User: The target is a C-type cytochrome from Alphaproteobacteria, possibly one domain of it: MPLAERIKLCGACHGEDGNSRTPNIPSLAGQPEFFLVNQLFLFREGVRKVPGMSELTAGLKDDDLVALAKHFAALEAKPSKEAIDPASAKRGAALAEPMRCASCHLPSLTGQEQMPRLAKQRIDYLIHSMTQFRDDARSGADTQMSNVLIGVSDDDIAALAHYASSR
The starting design is an 81-residue minibinder: MTEQEVKQKAAEFRPEFIKRLNAALAKNGGKMLSEDTGRRLVVGAVQEMMKKYNAKIPALFIFIEEFKKIYKEWQDEVKAQ

Predicted complex (target, then binder):
């Protein structure tokens, strides 16, 4: 399958411009290239399993992973269309400071290397992903994120998600 | 990391990786590991090496090739017993 056709398949869920408007489907635009390669690698190798993603990544060659990652990494990240609750975002900012989210994800929360961009990501996806890390429900996941989120309440996760998405 | 450095580090880790494979085999009653278990052990070793050496994207694909080779050699050796 040509690269252009694969990009269209990804865009059907993740947005043609890489900015998702589909519940619980993450935006890929502007993600660090290494993060995207690593996630596609985990899906292809069957270590990370998500219906739809596992099937679409099966059999991708190394060059396919790199080419797809380069394409979406070069796209412009745009704000989520989800409504930000300003009170939740303010509370999330106060939580994120002592948790040191910026030390790995950068002060702008734009991410680096294998640490994803959190800024402008869908709120619902951030909540789902952090909940999975906290509950150790995501195979192949970085144990450091699971450790950071130990004991963090659902309300705090929601606040962090509003904060991160608003950036 | 150069390709040669990646191969060297994989070779250095081979004894520990084999030890993990043998432990998994024993836990499985001496029966060959399922494909899923094998994949997780191989990818786990790759991720450990990537983290240990703060390695970049090209190393990822070399490490996976090296650990898959070691895994295949181990499987063949076990089956020959």
Where do they meet?

Advisor: The binder's second and third helices, and the loop between them, lie against a mostly helical site. There the target offers nonpolar Phe34, Val37, Phe41, Val47, Leu65 and Val66, among charged residues such as Glu33, Glu45, Lys49 and Asp62. Every structure and binding effect here is inferred by computation, not observed.

User: The binder's Phe61, in helix 3, packs against the target's Val37, Asp62, Leu65 and Val66. Does it bind better with Phe61→Leu?

Advisor: No, it is predicted to bind far worse, and no reliable binding arrangement emerges. Leucine is nonpolar too, but probably too small to replace the ring.

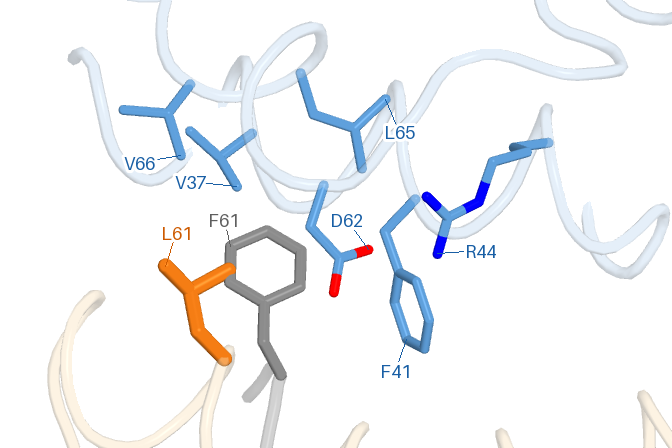
Phe61→Leu near the target's Val37, Asp62, Leu65 and Val66, with the old side chain gray, the new one orange and target residues blue. Dashes in these pictures mark polar contacts in a single prediction; some don't hold up in repeat predictions, and the text doesn't count them.

User: Ile57, also in helix 3, rests on the target's Glu33, Phe34 and Val37. Does Ile57→His improve or worsen binding?

Advisor: Neither; the prediction looks neutral. Histidine hydrogen-bonds to the target's Glu33 and packs against Phe34, Val37 and Val66. The new bond may only repay the cost of partly burying a polar ring. Ile57 stays.

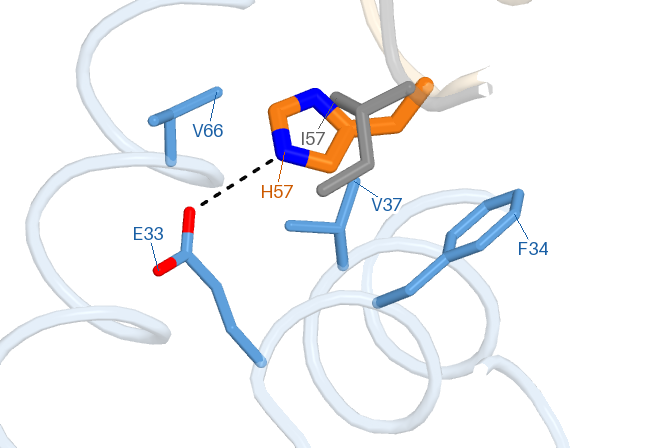
Ile57→His with the target's Glu33, Phe34, Val37 and Val66.

User: In helix 2, Arg39 hydrogen-bonds to the backbone of the target's Glu45 and sits near its Lys49. Is Arg39→Lys a help, a hindrance or neither?

Advisor: A predicted help, so this candidate becomes the incumbent, the design to beat. Lysine only grazes the target's Glu45 and Val47. The hydrogen bond goes, but so does the close approach to the positive Lys49, and easing that repulsion may matter more.

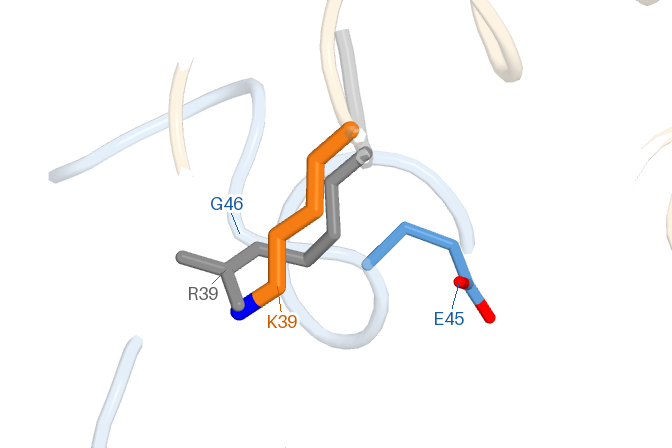
Arg39→Lys beside the target's Glu45 and Gly46.

User: Leu21, in helix 1, makes no lasting contact with the target. After Leu21→Val, does binding go down?

Advisor: No, predicted binding stays level. Valine makes no lasting contact either, which is probably why the trim matters little. Leu21 remains.

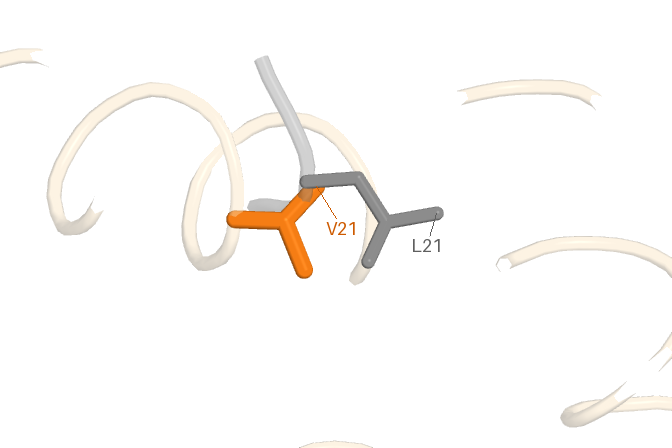
Leu21→Val, with no target residue near enough to draw.

User: Ala55, in the binder's loop, just brushes the target's Phe34. Does Ala55→Leu gain or lose affinity against the incumbent?

Advisor: It loses predicted affinity and is dropped. Leucine still only brushes Phe34, while the binder's Met50 stops packing against that ring. The extra bulk may disturb its neighbors without adding useful contact.

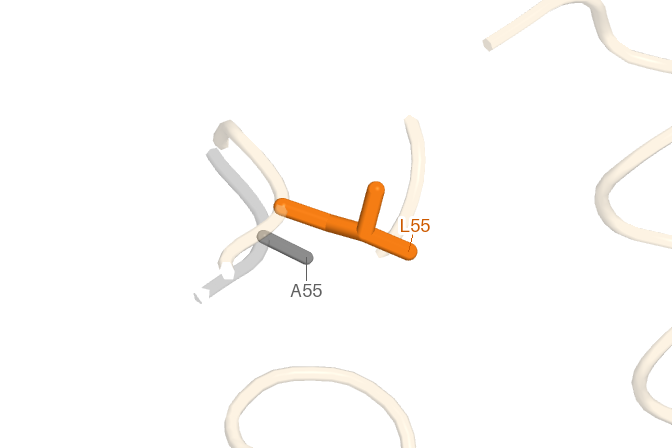
Ala55→Leu, with no target residue close enough to appear.

User: Phe61 still sits on the target's Val37, Asp62, Leu65 and Val66. Would Phe61→His be worth keeping?

Advisor: No, predicted binding declines sharply, and the complex cannot be modelled with confidence. Histidine is aromatic but smaller and polar, which likely suits this largely greasy patch poorly.

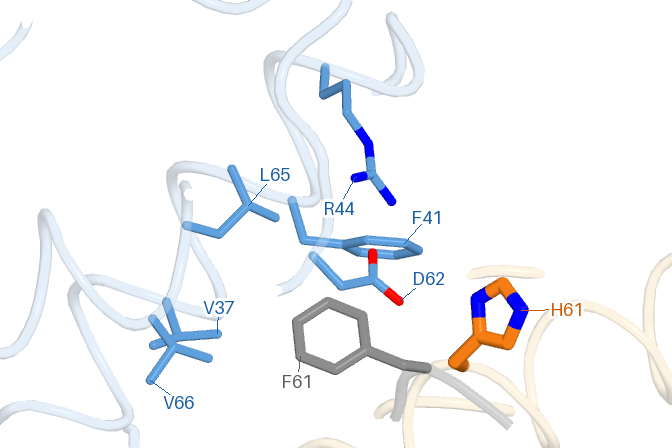
Phe61→His among the target's Val37, Asp62, Leu65 and Val66.

User: Ile64, in helix 3, leans on the target's Phe41 and Glu45. Is binding better with Ile64→Asn?

Advisor: Yes, it is predicted to be better, and the incumbent now carries Lys39 and Asn64. Asparagine keeps the contact with Phe41 and leaves Glu45, while the binder's Val46 also settles onto Phe41. A compact polar residue may suit this boundary between ring and charges, letting helix 2 sit closer.

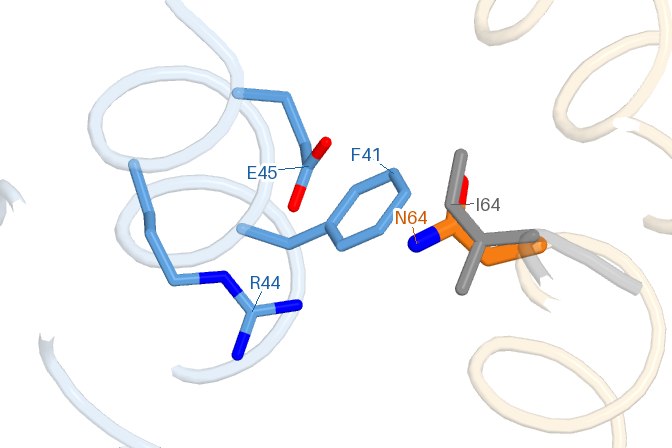
Ile64→Asn with the target's Phe41, Arg44 and Glu45.

User: With Asn64 against the target's Phe41, does Asn64→Gln improve or worsen things?

Advisor: It worsens predicted binding, so Asn64 stays. Glutamine still packs on Phe41 and adds hydrogen bonds to the target's Arg44 and Glu45, but the binder's Lys68 loses its salt bridge to Glu45. The longer side chain may compete for that acid, so extra hydrogen bonds need not be a net gain.

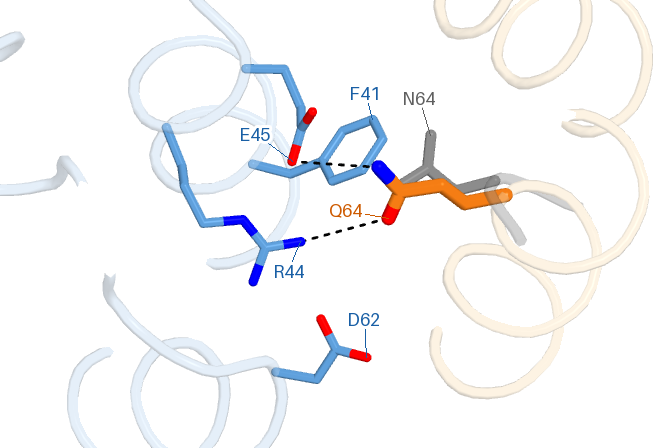
Asn64→Gln with the target's Phe41, Arg44, Glu45 and Asp62.

User: Lys51, in helix 2, grazes the target's Gln144. What is the verdict on Lys51→Arg?

Advisor: Neither help nor hindrance, by the prediction. Arginine grazes the target's Asp142 instead, apparently too lightly for the opposite charges to matter. The incumbent stands.

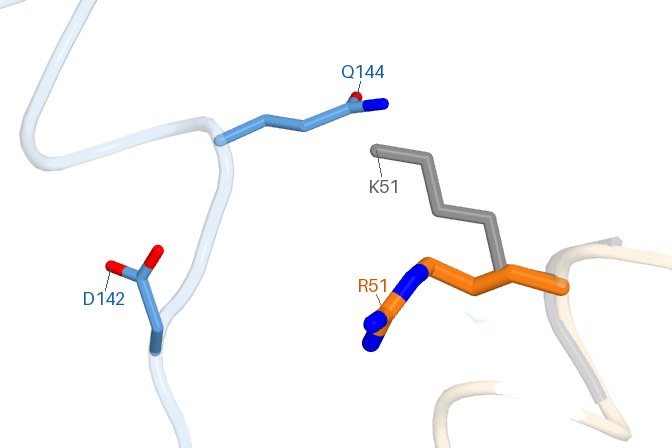
Lys51→Arg near the target's Asp142 and Gln144.

User: With Lys39 and Asn64 in place, Phe61 keeps its contacts with the target's Val37, Asp62, Leu65 and Val66. Does Phe61→Leu lower binding in this setting?

Advisor: Yes, predicted binding falls steeply. Of those partners, leucine retains only Asp62. The binder's Val46 also leaves the target's Phe41, and its Lys68 loses the bridge to Glu45. That suggests the ring helps seat the wider interface, so it stays.

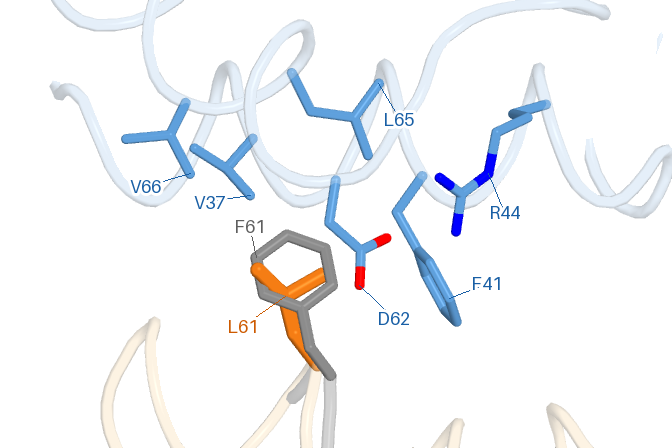
Phe61→Leu with the target's Val37, Asp62, Leu65 and Val66.

User: Lys56, in the loop, forms a salt bridge with the target's Glu113. Does Lys56→Ser gain or lose affinity?

Advisor: Neither; computed affinity is conserved, although serine has no lasting target contact. The bridge probably contributes little, as is common where water competes for both charges. The swap is not adopted.

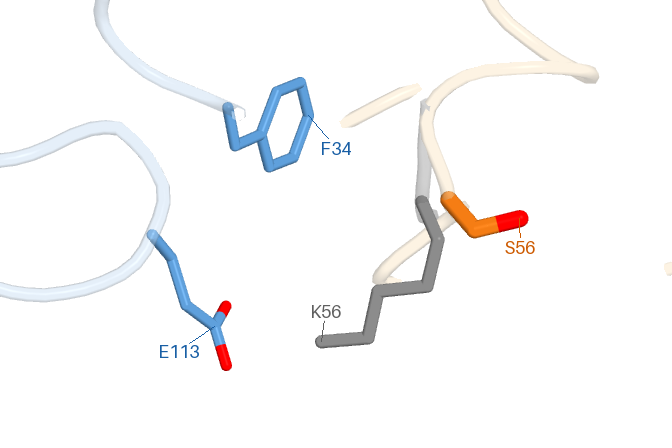
Lys56→Ser with the target's Phe34 and Glu113.

User: Back at Lys51, with its light touch on the target's Gln144, would Lys51→Leu be worth keeping?

Advisor: Not especially; predicted binding barely changes. Leucine makes no steady contact with the target. With lysine, arginine and leucine faring alike, the position seems peripheral, and Lys51 remains.

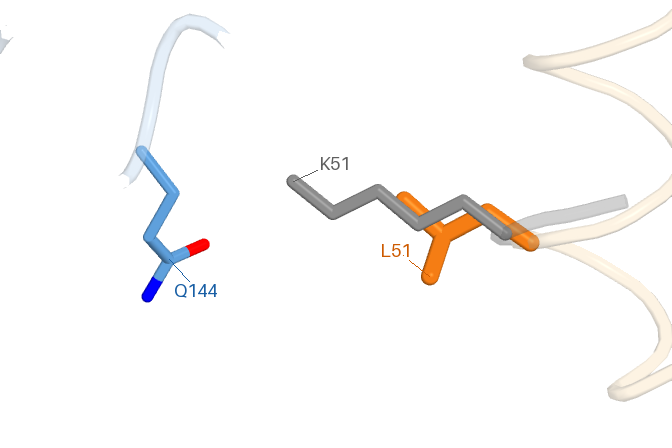
Lys51→Leu near the target's Gln144.

User: Val43, in helix 2, packs against the target's Phe41, Glu45 and Val47. Does Val43→Phe bind better?

Advisor: No, far worse in the prediction. The new ring meets the target's Phe41, Leu42 and Val47 but not Glu45. The binder's Phe61 gains contact with Phe41 while its Val46 loses it. The ring is probably too bulky for this space and shifts how the helices sit, so Val43 is retained.

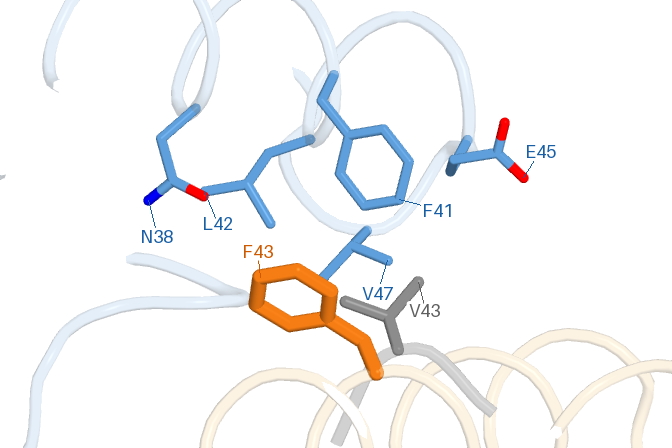
Val43→Phe with the target's Asn38, Phe41, Leu42, Glu45 and Val47.

User: What about Phe61→Val, replacing the ring that covers the target's Val37, Asp62, Leu65 and Val66? Does it improve or worsen binding?

Advisor: It greatly worsens predicted binding and leaves no dependable model of the complex. Like leucine and histidine, valine presumably cannot supply the broad nonpolar surface this patch takes. Phe61 stays.

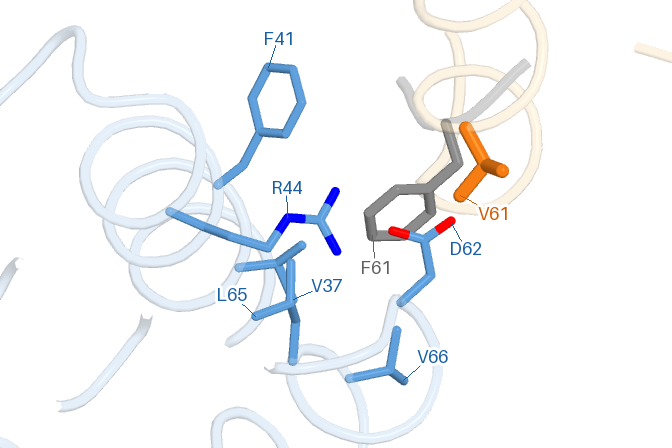
Phe61→Val facing the target's Val37, Asp62, Leu65 and Val66.

User: Gln47, in helix 2, hydrogen-bonds to the target's Asn38. Is Gln47→His a help or a hindrance?

Advisor: Neither, really, as predicted, so Gln47 is kept. Histidine preserves the bond and adds packing on the target's Leu42. The binder's Phe61 picks up the target's Phe41, while its Val46 loses that contact and its Lys56 loses the bridge to Glu113. These gains and losses may roughly cancel.

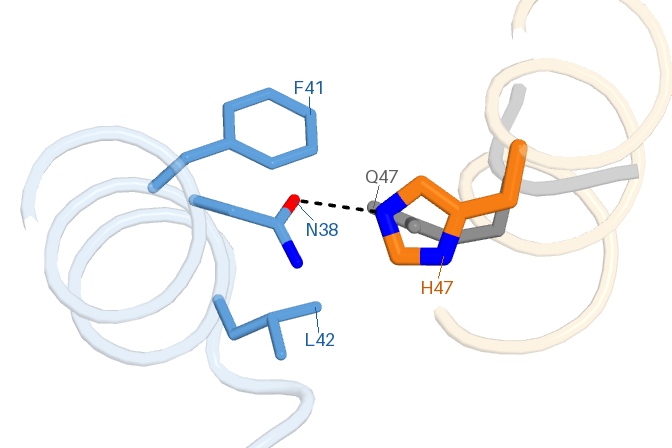
Gln47→His with the target's Asn38, Phe41 and Leu42.

User: Which design comes out best overall?

Advisor: The one carrying Arg39→Lys + Ile64→Asn. It is predicted to bind far better than the start, and its interface is modelled with confidence: MTEQEVKQKAAEFRPEFIKRLNAALAKNGGKMLSEDTGKRLVVGAVQEMMKKYNAKIPALFIFNEEFKKIYKEWQDEVKAQ

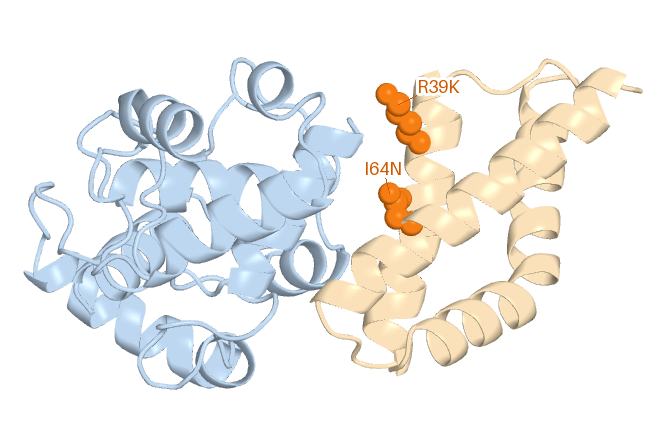
The whole final complex, with the target pale blue, the binder pale orange and the changed side chains Lys39 and Asn64 as orange spheres.

User: So what does this target want from a binder?

Advisor: The predictions favor a large nonpolar ring at binder position 61, over the target's Val37, Leu65 and Val66, and a compact nonpolar residue at 43, against its Phe41, Glu45 and Val47. At 64, they prefer short, polar asparagine to isoleucine or glutamine, with the binder's Lys68 free to pair with the target's Glu45. At 39, near the target's Lys49, lysine beats arginine.

Around these, the binder's Val46 and Leu60 pack on the target's Phe41, and its Met50 and Ile57 on Phe34. The binder's Asp36 pairs with the target's Lys49, its Arg40 bonds to the backbone of Val47, and its Gln47 bonds to Asn38. Of these supporting positions, only 47 and 57 are swapped, and both accept histidine. Binder positions 21, 51 and 56 also tolerate the swaps tried, without gain.

The predictions argue against a smaller or more polar residue at 61, added bulk at 43 or 55, and new hydrogen bonds at 64 that come at the cost of the neighboring salt bridge.